User: The target is a leucine-rich repeat domain-containing protein from Eggerthia catenaformis, possibly just one domain: MGTKAFTGESTIIGLRLADTITTVEENSFAENKNLKIFIAGKGLSELKNYSLYHSLELKEIYLNKDLRKIGAQSFVWCSSLEKVVIPGKTTDVHTAAFYNCSDMVNVYGVKGSSAEKAANYNKIPFREL

The starting binder is an antibody Fv: VH: QVQLVQSGAEVKKPGASVKVSCKASGYTFTDSFISWVRQAPGQGLEWMGWINTSGGGTSYNQKLQGRVTMTTDTSTSTAYMELRSLRSDDTAVYYCARGYGYDPTILAYWGQGTLVTVSS VL: DIVMTQSPDSLAVSLGERATINCKSSQSLLRKTRGRNFLTWYQQKPGQPPKLLIYWASTRASGVPDRFSGSGSGTDFTLTISSLQAEDVAVYYCQSDYEPPLTFGQGTKLEIK

The predicted pose of the binder on its target:
């Protein structure tokens, strides 16, 4: 199931995806000015490239353990981003996922994971779960 | 080699619309954004907006709000920019440009430009 | 919007001499993540589209001669041509790519003295 129907929705402040949603498509929540908290459902397997880009109010992102992939520039220009929780040991995090992201961001994840490698490459503080 | 080839010059009257095309070759069209930048005679550069060629998402310069639409046709690897309600100060060379790597903001490849003249 | 201001507006420099063009942004272009400045330089020769010269304030684009260099950080940036050549006659633009919208300086016209 795609989520393109959420593109441009400006009234959503906190979003918890239904467990049946498997993919956040490119531009699905792009430029959403009011979204502050994003919580993945159990079924989410992929954040595509640019999926959450330019989400200016977004502060916290909570992903699931079974997430397979986070695409390039998924969080570019998320200027308020403080916390991204990536609990999946095998989640493939693109090294450019955090390109030009908030200076305040911390990545929470599994030691030795792709999330840690991407955080270190971008000089983002990594905190073990 | 990356090439961006634009449609030919146009002469328009105030109040009309213009649609400029930009045909891409030498790369996978859906891998990169296309930006549009214009330059009035003897003036500097003004970013108009971009389109993500993969999903059609757009971001426009607010100074042009309501007058510009960017679209693509992936079957022909072509991007389009339409500017409506033309005024004489819209006279400019209009460029399409492609980003560098994953960064759509570093404009590495440029079309040859399309002169649009708006006169009564 | 981030305002980009270049100085000087025009510059005449003798062949083989150093040319220096300054660019100032209305806010810092530095991201602490990787310590990267989101500032780009373009060259536009008469009758041609702009050509990418420098990105991330100091990284030369492929094929750009070594005489071109970029420096600076935060709000103050410099493009330097260490030994001016005839083909360097152009207008030079800085651009913020820190965040949309993309904004350009007004340009600096470089001529041979």
């Amino acid at each position: 199931m795609g989520t393109k129907a959420f593109t441009g929705e400006s009234t959503i402040i906190g979003l918890r995806l239904a467990d049946t949603i498997t993919t956040v498509e490119e531009n699905s929540f792009a430029e959403n000015k009011n979204l502050k908290i994003f919580i993945a459902g159990k079924g989410l397997s992929e954040l595509k490239n640019y999926s959450l880009y330019h989400s200016l109010e977004l502060k916290e992102i909570y992903l699931n353990k079974d997430l397979r992939k986070i695409g390039a520039q998924s969080f570019v220009w998320c200027s308020s981003l403080e916390k991204v929780v990536i609990p999946g040991k095998t989640t493939d995090v693109h090294t450019a996922a955090f390109y030009n992201c908030s200076d305040m961001v911390n990545v929470y994840g599994v030691k030795g994971s792709s999330a840690e490698k991407a955080a270190n490459y971008n000089k983002i503080p990594f905190r073990e779960l | 080699q990356v090439q961006l080839v634009q449609s030919g010059a146009e002469v328009k009257k105030p109040g009309a619309s213009v649609k400029v095309s930009c045909k891409a070759s030498g790369y996978t069209f859906t891998d990169s954004f296309i930006s549009w930048v214009r330059q009035a005679p003897g003036q500097g550069l003004e970013w108009m907006g971009w389109i993500n060629t993969s999903g059609g998402g757009t971001s426009y310069n607010q100074k042009l709000q309501g007058r510009v639409t960017m679209t693509t046709d992936t079957s022909t690897s072509t991007a389009y920019m339409e500017l409506r309600s033309l005024r004489s100060d819209d006279t400019a060379v209009y460029y399409c440009a492609r980003g560098y790597g994953y960064d759509p903001t570093i404009l590495a490849y440029w079309g040859q430009g399309t002169l649009v003249t708006v006169s009564s | 919007d981030i305002v980009m201001t270049q100085s000087p507006d025009s510059l005449a420099v003798s062949l083989g001499e150093r040319a220096t063009i300054n660019c100032k942004s209305s806010q810092s272009l530095l991201r602490k993540t990787r310590g990267r400045n989101f500032l780009t330089w373009y060259q536009q020769k008469p009758g041609q589209p702009p050509k990418l010269l420098i990105y991330w304030a100091s990284t030369r684009a492929s094929g750009v001669p070594d005489r071109f260099s970029g420096s600076g950080s935060g709000t103050d940036f410099t493009l330097t041509i260490s030994s001016l050549q005839a083909e360097d006659v152009a207008v030079y633009y800085c651009q913020s790519d820190y965040e949309p919208p993309l904004t350009f300086g007004q340009g600096t016209k470089l001529e041979i003295k």

Where do they meet?

Advisor: Mainly on target loops. The heavy chain reaches target E26, Y50, W77, H94 and Y99, while the light chain covers W77, Y99, N100, D103 and the region around N122. Numbering is sequential along each chain. Every structure and binding effect here is a prediction, however plausible, and none is measured.

User: Light-chain R34 rests against target Y121 and N122, F38 against Y99 and N100, and W56 hydrogen-bonds to Y99. What do the replacements R34G, F38Y and W56L do?

Advisor: Predicted affinity is higher, making this candidate the running best. G34 forms a backbone-to-backbone hydrogen bond with target N122, Y38 adds one to the N100 backbone, and L56 only grazes Y99. The new bonds may outweigh the lost tryptophan contact, though no replacement is isolated.

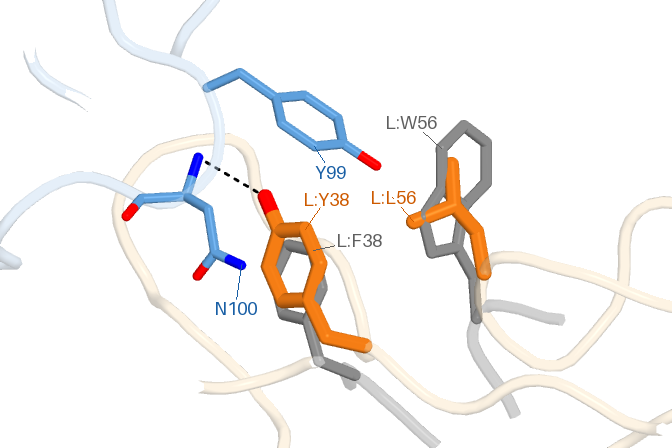
Light-chain F38Y and W56L beside target Y99 and N100, with old side chains gray, new ones orange and target residues blue. Only one of the repeated predictions is pictured each time, with dashes for its possible hydrogen bonds; the text counts only contacts that most of the models share.

User: Heavy-chain P104, in CDR-H3, lies against target Y50. What about P104I?

Advisor: The modelled interaction gets stronger, and I104 is kept. It touches both target Y50 and W77, so a branched hydrophobic side chain probably fills the space between these rings better.

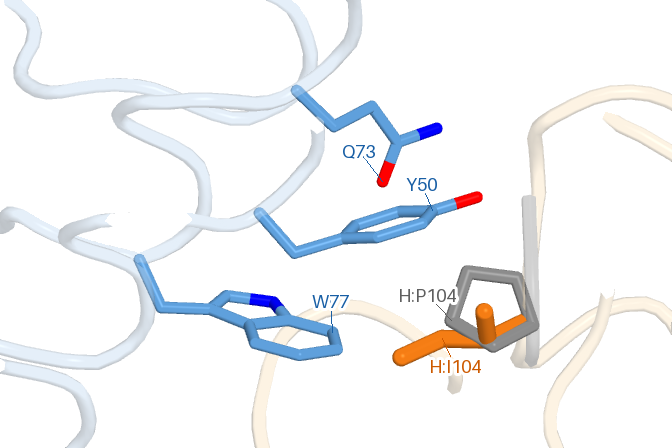
Heavy-chain P104I with target Y50, Q73 and W77.

User: Heavy-chain S54 hydrogen-bonds to target E26. And S54K?

Advisor: Predicted affinity is about the same, so S54 stays. The lysine leans on target E26 without the hydrogen bond and sits near K48, whose like charge may offset any attraction.

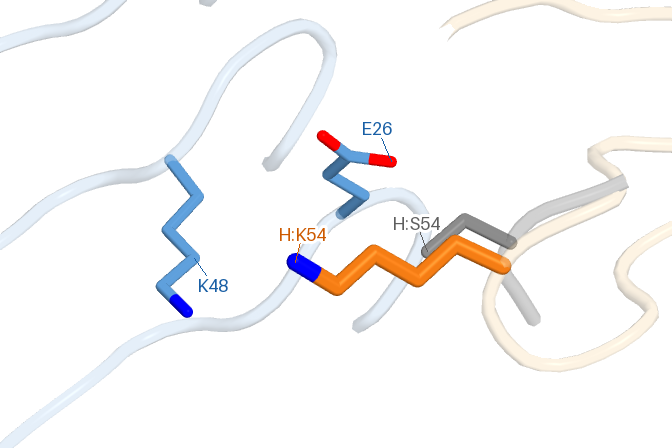
Heavy-chain S54K with target E26 and K48.

User: Next come heavy-chain F33L and light-chain Y38P and Y98T. F33 contacts target Y50 and Y53, Y38 contacts Y99 and N100, and Y98's backbone bonds to W77 and N100.

Advisor: This is a large predicted loss, and the candidate is dropped. No reliable bound arrangement emerges to show new contacts. Removing three interface rings at once may cost too much packing.

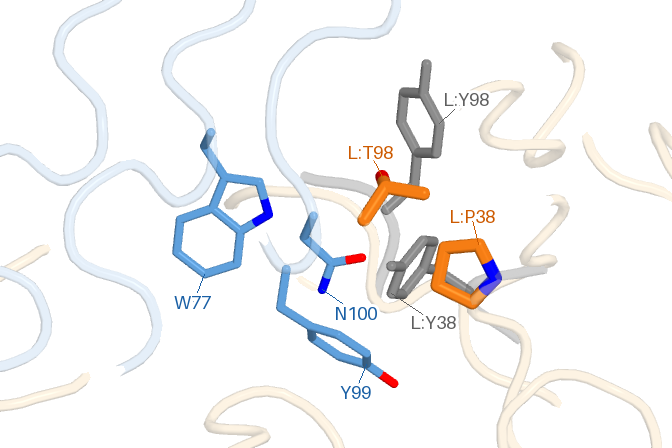
Light-chain Y98T and Y38P with target W77, Y99 and N100.

User: Light-chain K32 lies against target D103 and bonds to it through its own backbone. How does K32S fare?

Advisor: It is level by the score and is not kept. Serine retains the backbone bond and adds a side-chain hydrogen bond to target D103, perhaps an even trade for lysine's packing.

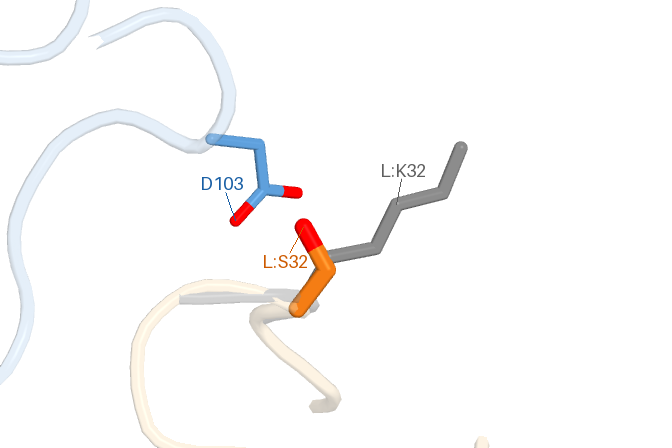
Light-chain K32S with target D103.

User: And light-chain K32R, at that same contact?

Advisor: The modelled interaction is essentially unchanged, so K32 remains. Arginine forms a salt bridge with target D103, while heavy-chain S54 loses its bond to E26. The backbone bond, shared by all three residues, may matter more than charge.

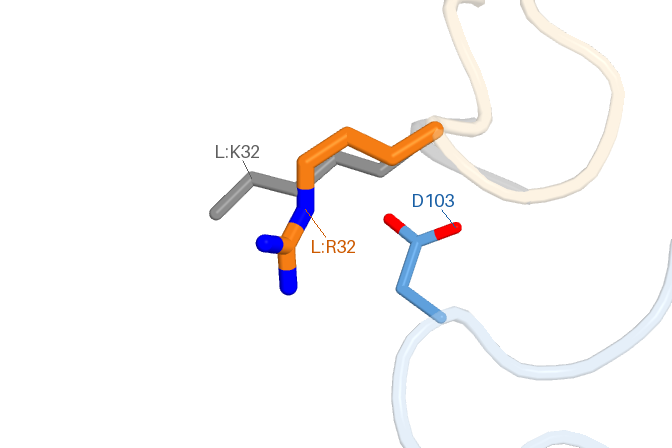
Light-chain K32R with target D103.

User: Consider heavy-chain Y102N with light-chain R31K, K32Y and G34V. Y102 contacts target Y50, A72, Q73 and H94; the others bond to N100, D103 and N122, respectively.

Advisor: Predicted affinity is far lower, and the running best stands. The model cannot place this candidate with confidence. Disturbing contacts in CDR-H3 and CDR-L1 together is a likely cause, but blame cannot be divided.

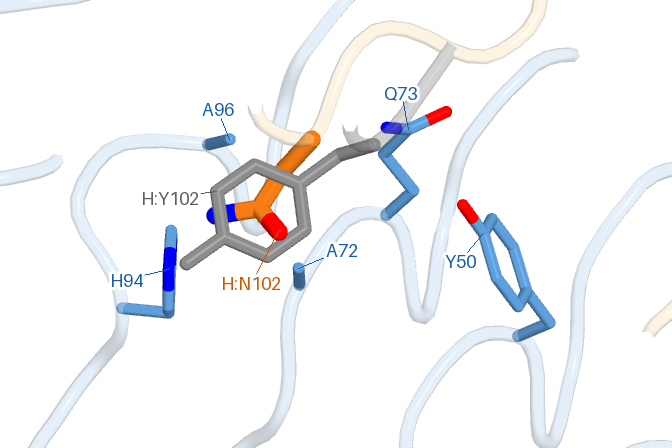
Heavy-chain Y102N with target Y50, A72, Q73, H94 and A96.

User: Heavy-chain I106 only brushes target Y99. What does I106R do?

Advisor: It is predicted to strengthen binding and is carried forward. Arginine also just brushes target Y99, and heavy-chain Y102 and D103 each lose a hydrogen bond, so the contacts do not explain the result.

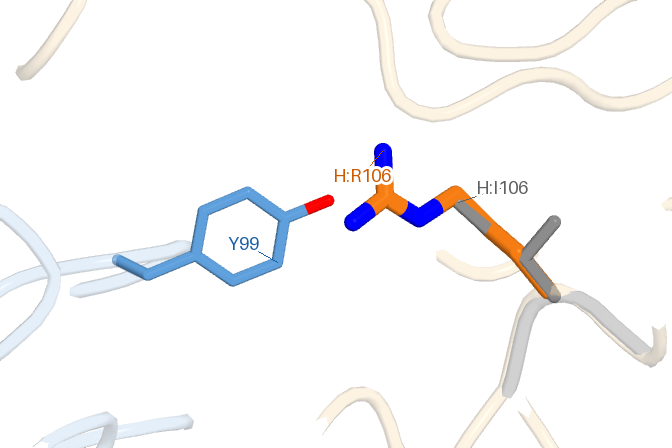
Heavy-chain I106R with target Y99.

User: What about heavy-chain T105S and R106P with light-chain G34R and R36K? T105 rests on target W77, R106 skims Y99, and G34 and R36 both bond to N122.

Advisor: The candidate is far inferior by the score and is set aside. S105 scarcely reaches target W77, while P106 and K36 make no lasting contact. R34 bonds to the backbone of target F98, C101 and S102, but both N122 bonds go, and light-chain T33 loses S102 and I124. CDR-L1 may have shifted, or proline may distort CDR-H3.

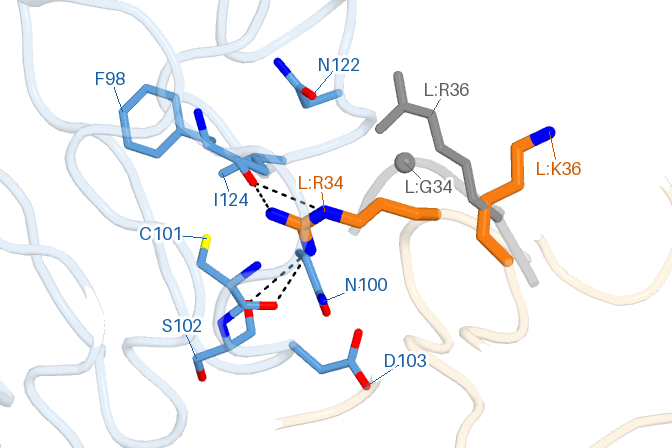
Light-chain G34R and R36K with target F98, N100, C101, S102, D103, N122 and I124.

User: Now take heavy-chain T105S and light-chain R36K with light-chain K32R and L56W. K32 holds target D103, and L56 has little contact with Y99.

Advisor: A predicted gain makes this the running best. W56 regains its packing and hydrogen bond with target Y99, a plausible contributor. S105 rests on target W77, R32 holds D103, and K36 grazes Y99. Since T105S and R36K are tolerated here, suspicion for the previous loss falls on R106P or G34R.

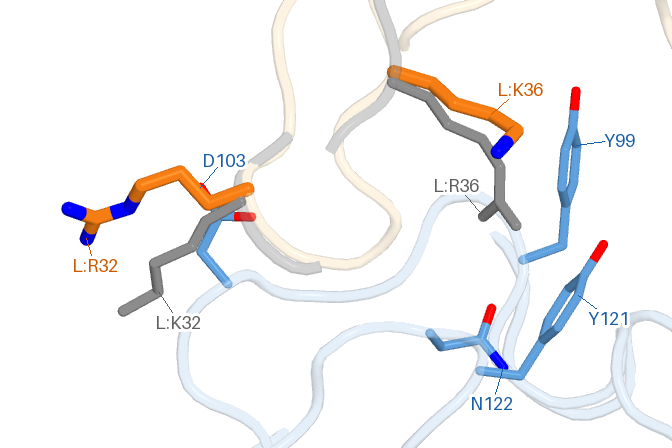
Light-chain K32R and R36K with target Y99, D103, Y121 and N122.

User: Heavy-chain A108 makes no consistent contact with the target. Does A108F matter?

Advisor: Predicted affinity holds about steady, and A108 stays. Phenylalanine finds no lasting contact either, presumably being too far from the target.

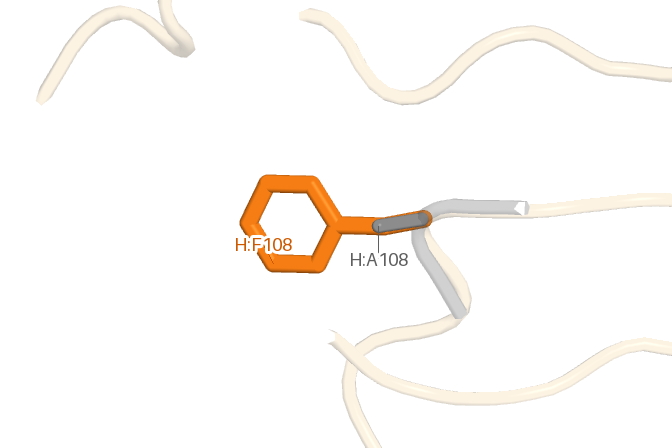
Heavy-chain A108F, with no target residue close enough to draw.

User: How about heavy-chain S32Y, G57A and Y100E? S32 skims target Y50, G57 skims E26 and N27, and Y100 has no regular contact.

Advisor: The modelled interaction gets weaker, so none is kept. Y32 and E100 have no stable target contact, and A57 only brushes target T7 and N27. Heavy-chain Y102 loses target A96 and light-chain D97 loses W77, though other contacts form. An indirect effect on loop shape is possible.

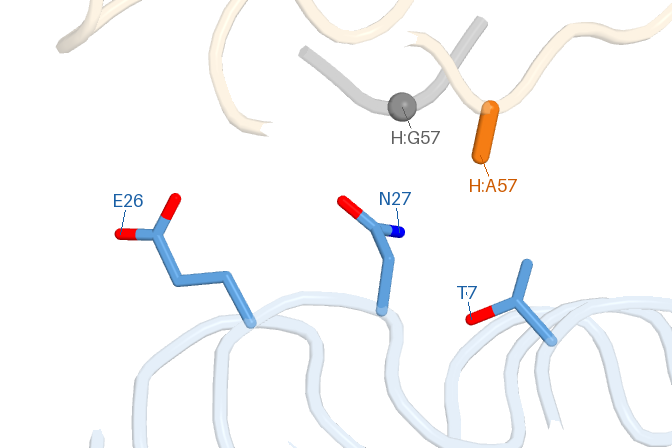
Heavy-chain G57A with target T7, E26 and N27.

User: Try heavy-chain F33H and T53P with light-chain L30Y. F33 lies against target Y50 and Y53, T53 has no steady partner, and L30 grazes D103.

Advisor: This candidate is superior by the score and becomes the running best. H33 keeps target Y50, P53 remains without a partner, and Y30 still grazes D103. Nearby, heavy-chain W50 now meets target Y53 and heavy-chain N52 bonds to N27. CDR-H2 may settle better, though the credit cannot be assigned.

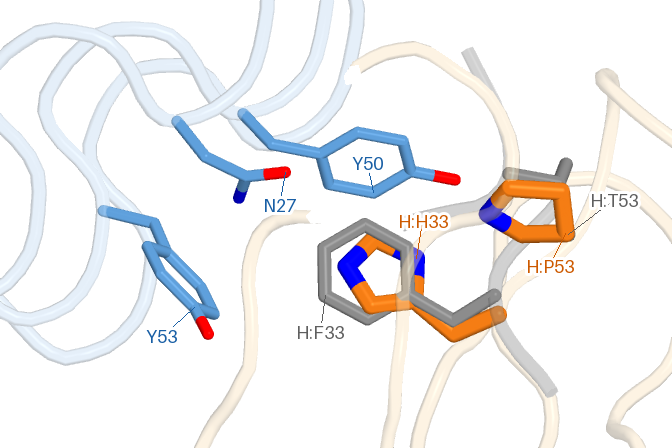
Heavy-chain F33H and T53P with target N27, Y50 and Y53.

User: What of heavy-chain H33N and N52F with light-chain P100D? H33 touches target Y50, N52 bonds to E26 and N27, and P100 sits against H54 and W77.

Advisor: Together they are predicted to weaken binding greatly and are discarded. N33 loses target Y50, F52 trades its hydrogen bonds for packing on E26, N27, Y50 and Y53, and D100 keeps its neighbours and bonds to Y53. Despite added contacts, covering polar groups with a ring or putting a charge beside target W77 may be costly.

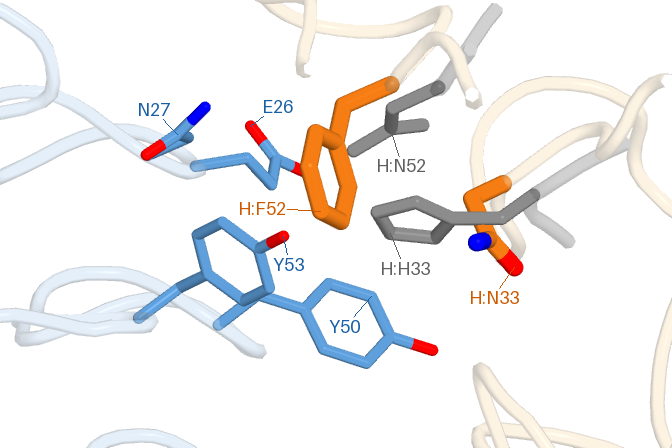
Heavy-chain N52F and H33N with target E26, N27, Y50 and Y53.

User: Which design is best overall?

Advisor: The one carrying heavy-chain F33H, T53P, P104I, T105S and I106R, and light-chain L30Y, K32R, R34G, R36K and F38Y. Its predicted affinity is far higher than the start's, and its interface is confidently modelled: VH: QVQLVQSGAEVKKPGASVKVSCKASGYTFTDSHISWVRQAPGQGLEWMGWINPSGGGTSYNQKLQGRVTMTTDTSTSTAYMELRSLRSDDTAVYYCARGYGYDISRLAYWGQGTLVTVSS VL: DIVMTQSPDSLAVSLGERATINCKSSQSLYRRTGGKNYLTWYQQKPGQPPKLLIYWASTRASGVPDRFSGSGSGTDFTLTISSLQAEDVAVYYCQSDYEPPLTFGQGTKLEIK

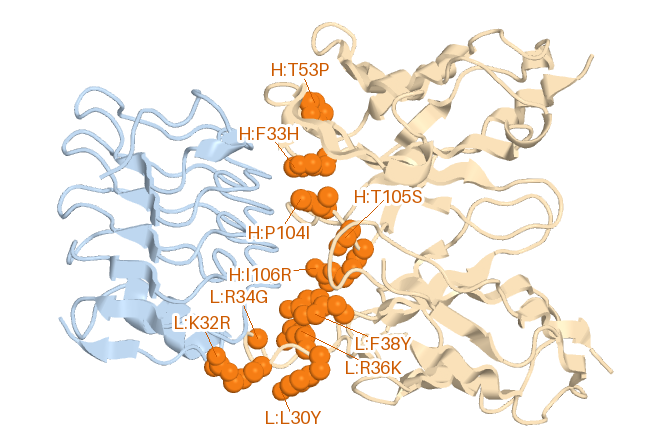
The final complex, with the target pale blue, the binder pale orange and side chains that differ from the start as orange spheres.

User: So what does this target want from a binder?

Advisor: The predictions favor rings and hydrophobic side chains against its aromatic residues: heavy-chain H33, W50 and I104 around target Y50, Y53 and W77, heavy-chain Y102 by H94, light-chain P100 on W77, and light-chain Y38 and W56 on Y99. Heavy-chain R106 also bonds to target Y99 in the final model.

The polar edges suit hydrogen bonding: heavy-chain N52 to target E26 and N27, light-chain R31 to N100, and the backbone of light-chain positions 32 and 34 to D103 and N122. Position 32 accepts lysine, serine or arginine, while the best candidates have glycine at 34.

The predictions argue against stripping several interface rings, replacing several hydrogen-bonding residues at once, or relying on extra charge at heavy-chain 54 or light-chain 32. Only heavy-chain P104I and I106R give a predicted gain alone, so most other preferences are inferred from combined replacements.